Scientist: This site mixes greasy side chains with charged glutamates on a mostly helical surface, so a binder has to cover the former without stranding the latter away from water. The target is a DUF2267 domain-containing protein from the Parcubacteria group, and the binder is a nanobody.

Target sequence: MDKELIRKALGANIVEELGLGILPEEQKINMLAAVTELIGVRLMARVHEALPEGDREAFVKSVEGGSPETLFPWLKERGVDFDQLLLEEIAKAKEDLKKRAQAVK

Starting nanobody: QVQLVESGGGLVQAGGSLRLSCAASGRTGFNYISGWFRQAPGKERESVAAISGFVGAEHYADSVKGRFTISRDNSKNTVYLQMNSLKPEDTAVYYCAARRLRSGPFSGSVDYWGQGTQVTVSS

A model of the two together, with the target as the first chain:
Amino acid sequence: MDKELIRKALGANIVEELGLGILPEEQKINMLAAVTELIGVRLMARVHEALPEGDREAFVKSVEGGSPETLFPWLKERGVDFDQLLLEEIAKAKEDLKKRAQAVK
Amino acid sequence: QVQLVESGGGLVQAGGSLRLSCAASGRTGFNYISGWFRQAPGKERESVAAISGFVGAEHYADSVKGRFTISRDNSKNTVYLQMNSLKPEDTAVYYCAARRLRSGPFSGSVDYWGQGTQVTVSS
Repeated sequence: MDKELIRKALGANIVEELGLGILPEEQKINMLAAVTELIGVRLMARVHEALPEGDREAFVKSVEGGSPETLFPWLKERGVDFDQLLLEEIAKAKEDLKKRAQAVK
Repeated sequence: QVQLVESGGGLVQAGGSLRLSCAASGRTGFNYISGWFRQAPGKERESVAAISGFVGAEHYADSVKGRFTISRDNSKNTVYLQMNSLKPEDTAVYYCAARRLRSGPFSGSVDYWGQGTQVTVSS
């Protein structure tokens, strides 16, 4: 995983990028959790679908308690471009949260 | 089940630096958001910084932005808080916290707390 590429795609402060910097601190932390959860759920589903059925349980266990250092080479060996999928889901999450912010007001 | 252990607190002069560590035992990984809270005597506990486990999204309280840096070493299952340019107002017990990510509506509940480490900044 290229941490600098991922960090750049997220931006220095995702809450402020979404125009939510005026929120109370508690709500900012909750928004960070919401962004991460949305990306994580979508990403896990995409990786799970892309993996052979026999590898899916091992993937779920690795995500829940494993180390990224072993997970990402393991995915690459199985033809899963995790970095690209993550970048795509980051972009989708930002767009979705923008739409929610616009729809409220 | 997860056990969080903080270290690195202590006494430091204003303008100094400290680095806090939060080592997790058990099942922490991509499914967690981790962070630091602090509580000064007579005040409510407040969030300081947070980092997501797999995307590395960061958030900082306005009072510490530019001075504190949160980071994560996934190989050691450890979260760090680098505290620079410390002020007497930063004096507090600092708590490591972890929250399991859940599908569904927003939740502010912390699942695991450390026991805290004292940071004292003298003028």

Numbering runs sequentially along each chain, with no antibody scheme. How is each mutant judged?

Colleague: Against the parent, the best design so far. Verdicts on binding come from rating predicted interfaces, so structures and outcomes alike are computed, not measured.

Scientist: What does the binder swap R99K do in CDR3?

Colleague: The modelled interface stays about the same. The starting design has no reliable placement on the target, and trading one positive side chain for another doesn't supply one.

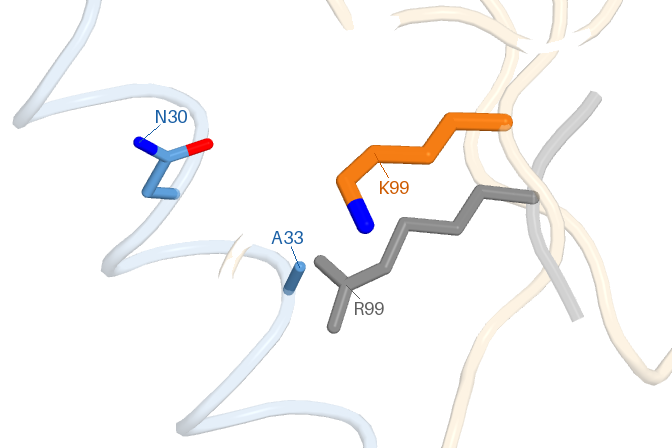
R99K near target N30 and A33, with the old side chain gray, the new one orange and target residues blue. Here and below, any dashes link polar atoms that lie close in one sampled model; some don't hold up in repeat predictions, and the text doesn't count them.

Scientist: And F30I, in CDR1?

Colleague: Essentially no change. With either an aromatic ring or a branched aliphatic group here, the docking remains uncertain.

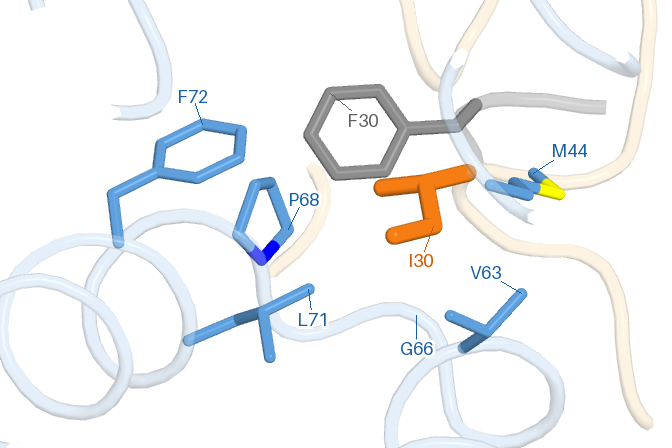
F30I with target V63, P68, L71 and F72.

Scientist: What about N31Y next door?

Colleague: The modelled interface holds level. Replacing a small amide with a large ring still yields no trustworthy pose to interpret.

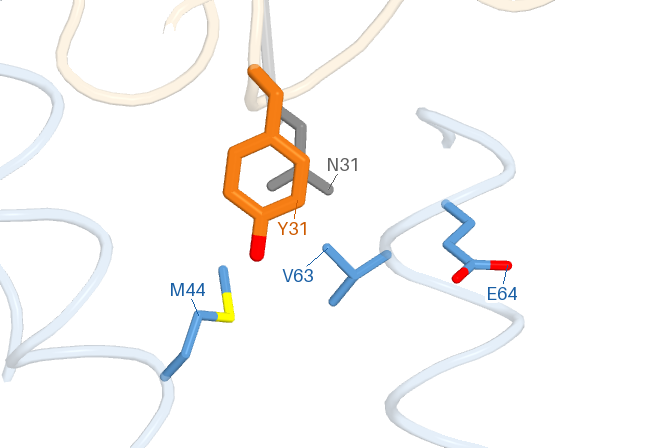
N31Y with target M44, V63 and E64.

Scientist: And Y32F, in the same loop?

Colleague: It comes out about even. The ring, now without its hydroxyl, makes no consistent contact with the target. The starting design remains the parent.

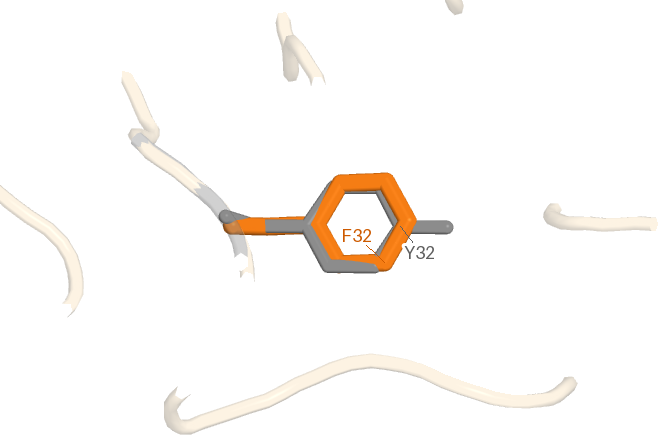
Y32F, with the old binder laid onto the new pose and no target residue near enough to draw.

Scientist: What happens with A50F and S52N together in CDR2?

Colleague: The modelled interface improves, and this mutant becomes the parent. A credible pose appears, with binder F50 resting against target I29 and binder N52 hydrogen-bonding to the backbone of target T36. Added nonpolar surface and a directional bond plausibly help settle the nanobody, but neither swap can be credited alone.

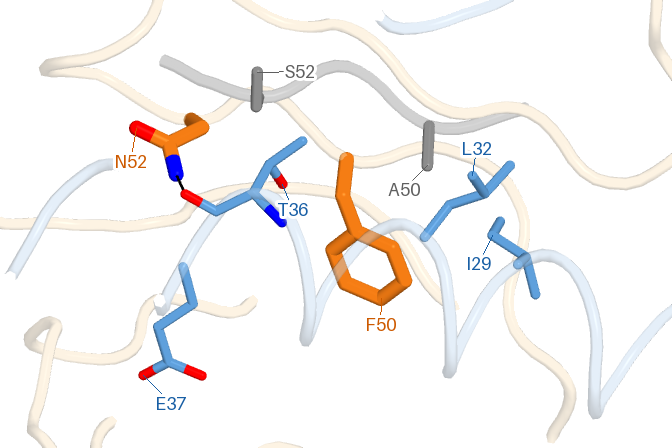
A50F and S52N with target I29, L32, T36 and E37.

Scientist: Back in CDR1, how does G29A fare?

Colleague: The modelled interface deteriorates. G29 only grazes target V63 and E64, yet with alanine the placement becomes unreliable. Perhaps the loop needs glycine's backbone freedom, or lacks room for a methyl group.

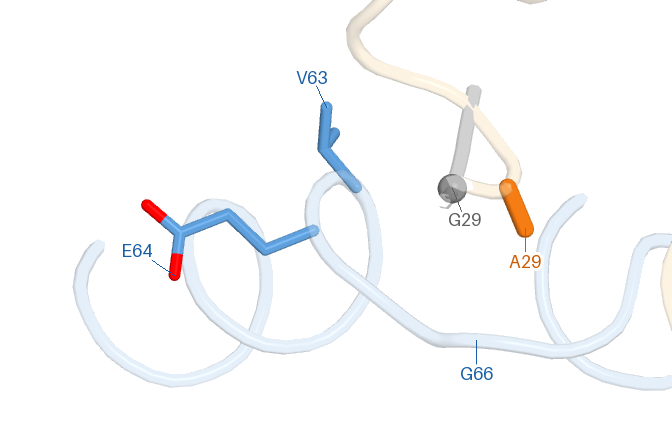
G29A with target V63, E64 and G66.

Scientist: And N31T?

Colleague: This swap makes the modelled interface deteriorate. N31 lies against target V63 and E64, whereas threonine keeps only V63. Other contacts shift too: binder F30 trades target F72 for G66, for instance. Threonine's branching near the backbone may reshape the loop.

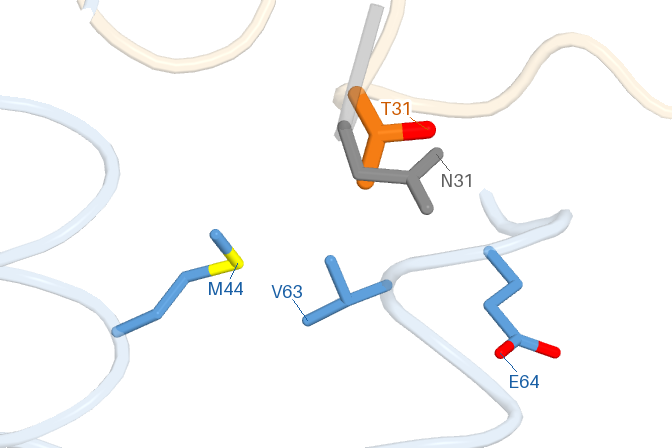
N31T with target M44, V63 and E64.

Scientist: What about F54H with G56K, in CDR2?

Colleague: The modelled interface deteriorates sharply, and no dependable pose remains. In the parent, F54 nestles among target G40, L43, M44, F59 and F82, while G56 brushes target R7. Histidine may be too polar for that greasy patch, and lysine may be repelled by the arginine, but the effects can't be separated.

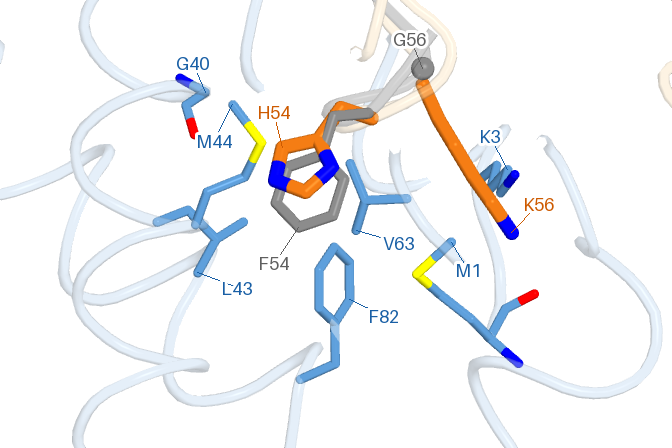
F54H and G56K laid onto the parent's pose, with target residues including G40, L43, M44 and F82.

Scientist: And G29K with N31Y, in CDR1?

Colleague: There is a large deterioration. Both parent residues sit by target V63 and E64, and with two bulkier side chains the docking becomes uncertain. Crowding is a reasonable guess, though either swap could be responsible. N31Y looked neutral earlier, but that parent had no settled pose to lose.

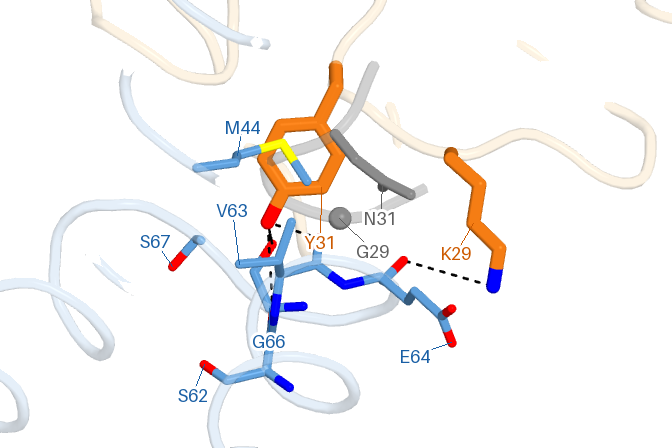
G29K and N31Y with target S62, V63, E64 and G66.

Scientist: What does N52D do in CDR2?

Colleague: The modelled interface deteriorates badly. N52 hydrogen-bonds to the backbone of target T36, while the mutant has no convincing placement. Aspartate has a similar shape but lacks the amide's hydrogen-bond donor and brings negative charge near target E37. Either could explain the loss.

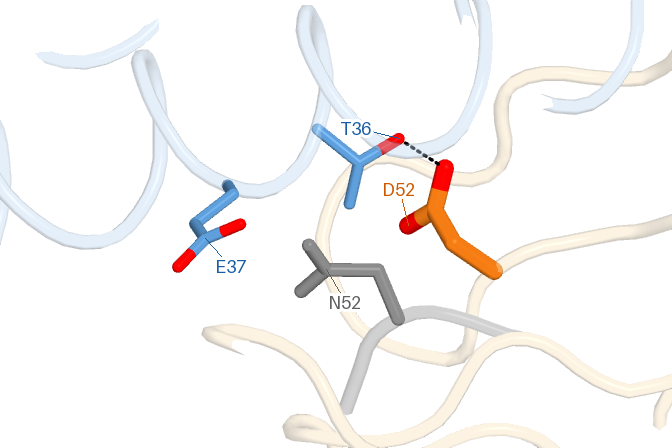
N52D with target T36 and E37.

Scientist: And L101R, in CDR3?

Colleague: A steep deterioration follows. L101 leans on target E37 and M44, and with arginine the pose is no longer reliable. Although a glutamate is close, this spot seems to suit nonpolar packing better than a bulky positive group.

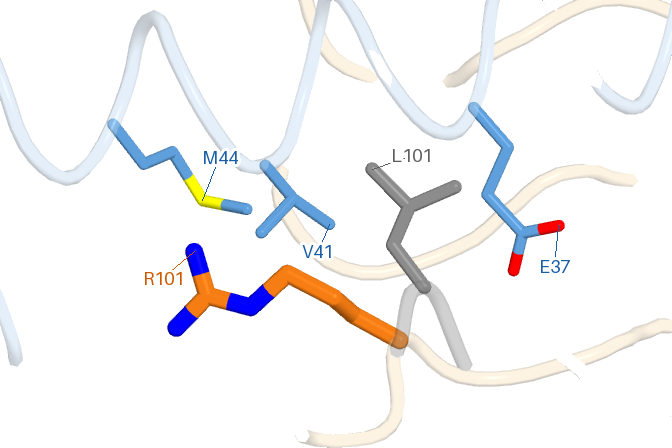
L101R laid onto the parent's pose, with target E37, V41 and M44.

Scientist: How about F30M, in CDR1?

Colleague: The modelled interface improves greatly, giving a new parent. Both residues make a backbone-to-backbone hydrogen bond with target V63 and touch V63, P68 and L71. Methionine adds S67 and, in this model, gives up F72. Elsewhere binder F54 gains target V63, while some contacts go, including a salt bridge from binder R100 to target E64. A flexible chain may fit better than a rigid ring, but the contacts alone don't explain so large a gain.

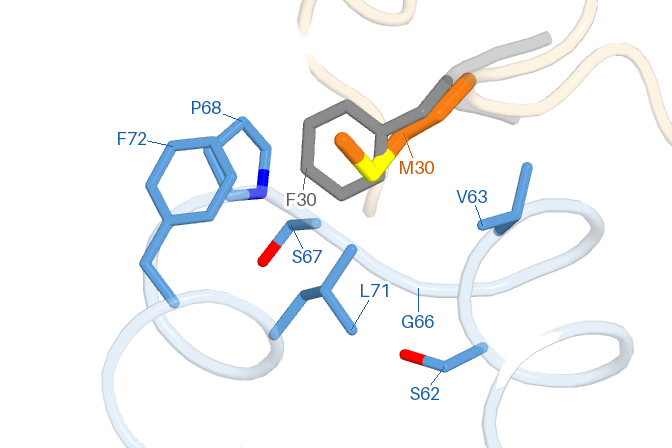
F30M with target V63, S67, P68, L71 and F72.

Scientist: And L101M, in CDR3?

Colleague: The modelled interface improves, and the swap is kept. In this parent L101 reaches only target E37, whereas methionine reaches M44 too. Binder I33 also picks up target E37, though binder A57 loses T36. Set beside the arginine mutant, this suggests that length helps when it comes without charge.

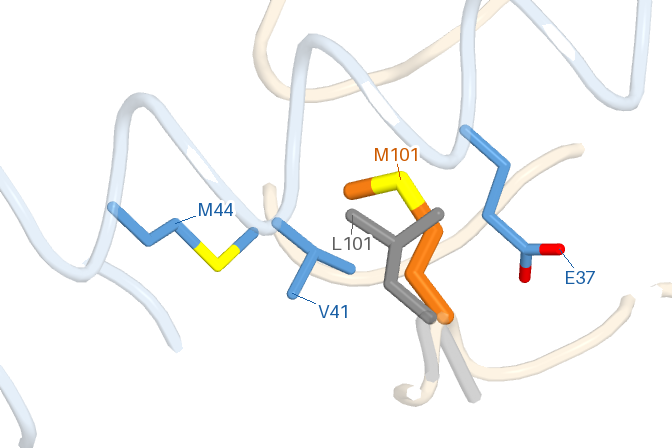
L101M with target E37, V41 and M44.

Scientist: What of V55L, in CDR2?

Colleague: It brings an improvement, so this mutant is now the parent. Valine touches target T36, I39 and L86; leucine keeps the first two and exchanges L86 for I6 and G40. The longer side chain probably fills this hydrophobic area better, even though binder F54 loses target F59 and V63.

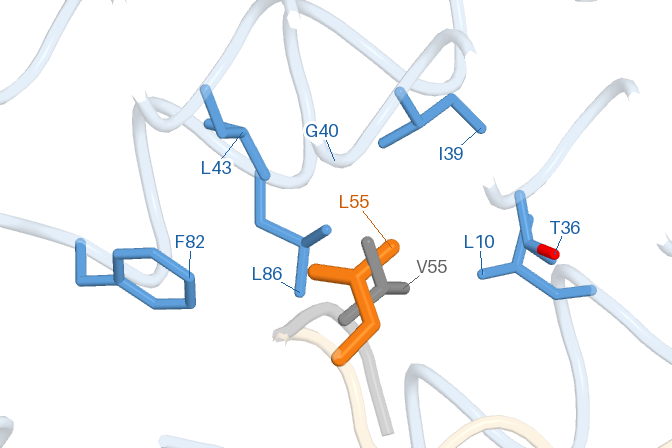
V55L with target T36, I39, G40 and L86.

Scientist: And N31I, in CDR1?

Colleague: The modelled interface deteriorates severely. N31 sits against target V63, but isoleucine only skims V63 and M44. Neighboring binder M30 loses target S67, L71 and F72, all of which it reaches in this parent, and binder D62 ends up near the like-charged target E25. As with threonine, branching near the backbone may disturb the loop.

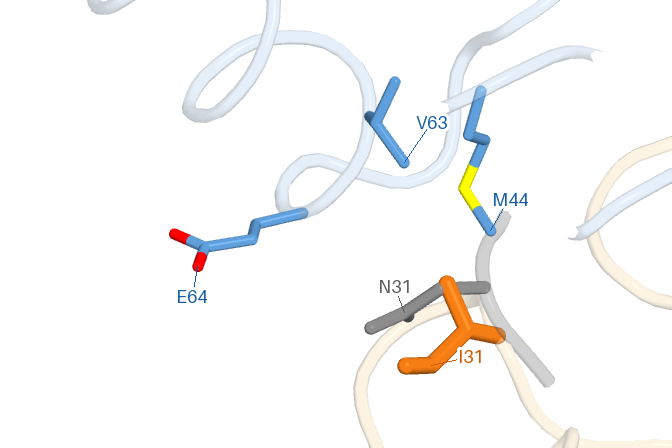
N31I with target M44, V63 and E64.

Scientist: What about I33A, further along that loop?

Colleague: The modelled interface is about unchanged, and the parent stays. Alanine gives up isoleucine's contact with target E37, while binder F106 gains E37 and binder N31 gains target E64. Those shifts may compensate.

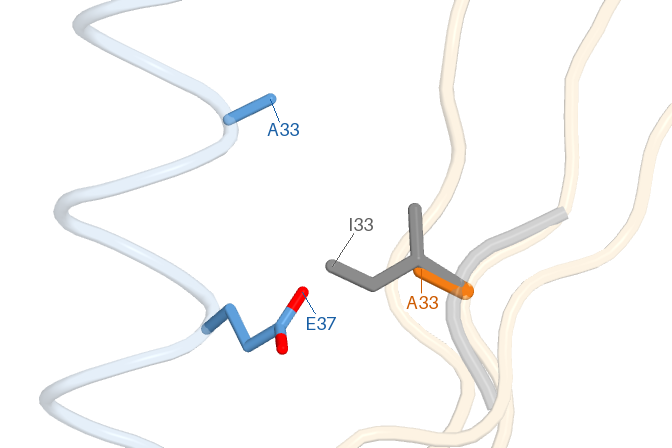
I33A with target A33 and E37.

Scientist: And M30S?

Colleague: Here the modelled interface deteriorates. Serine retains the backbone hydrogen bond and packing with target V63, but loses S67, P68, L71 and F72. A new hydrogen bond from binder framework residue N74 to the backbone of target G66 doesn't make up for it, which suggests the long nonpolar side chain matters.

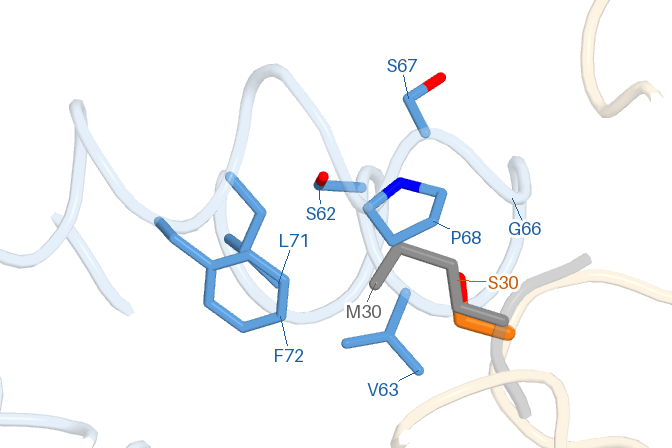
M30S with target V63, S67, P68, L71 and F72.

Scientist: What does F106L do in CDR3?

Colleague: It makes little difference, so the parent is retained. F106 touches target A34, while leucine finds no lasting partner. That contact appears to contribute little.

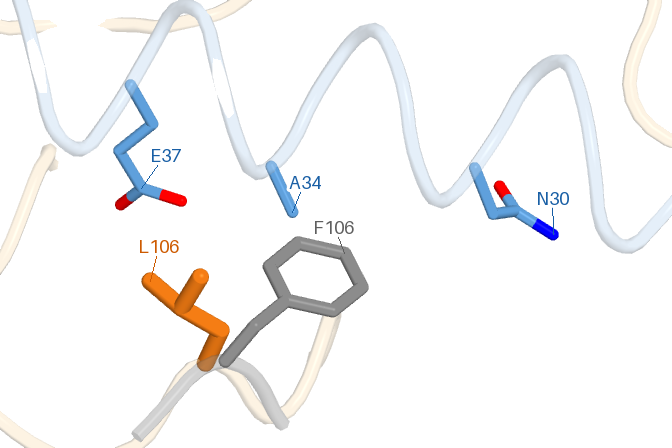
F106L with target N30, A34 and E37.

Scientist: Which design comes out best overall?

Colleague: The one carrying F30M, A50F, S52N, V55L and L101M. Its modelled interface is greatly improved over the start and is predicted with confidence.

Final nanobody: QVQLVESGGGLVQAGGSLRLSCAASGRTGMNYISGWFRQAPGKERESVAFINGFLGAEHYADSVKGRFTISRDNSKNTVYLQMNSLKPEDTAVYYCAARRMRSGPFSGSVDYWGQGTQVTVSS

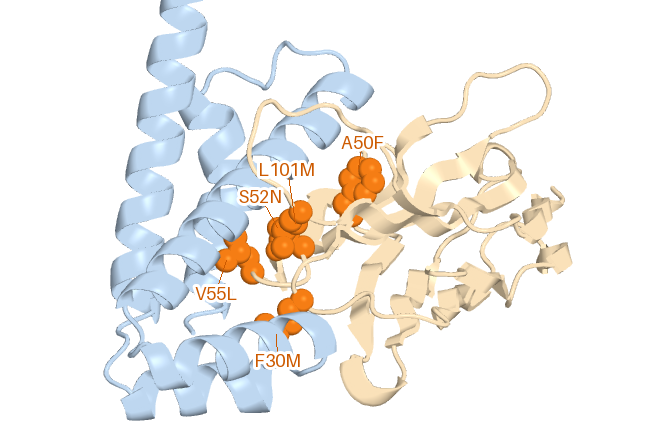
The whole final complex, target pale blue and binder pale orange, with side chains that differ from the start as orange spheres.

Scientist: So what does this target want from a binder?

Colleague: The predictions favor well-fitted nonpolar side chains. That means methionine at binder position 30 against target V63, P68, L71 and F72, phenylalanine at 54 against L43, M44 and F82, leucine at 55 against I6 and I39, and methionine at 101 reaching M44. They also favor binder F50 on target I29, together with a neutral amide at 52 bonding to the target's T36 backbone.

Polar contacts accompany that packing. Binder R99 forms a salt bridge with target E37, and binder H59 hydrogen-bonds to target T36. In the framework, S47 bonds to target E26 and N30, and D62 pairs with target K28. No swap tests these in the settled pose.

Binder positions 33 and 106 tolerate the smaller residues tried. The predictions argue against enlarging G29, putting threonine or isoleucine in place of N31, shrinking 30 to serine, placing negative charge at 52 or arginine at 101, and combining histidine at 54 with lysine at 56.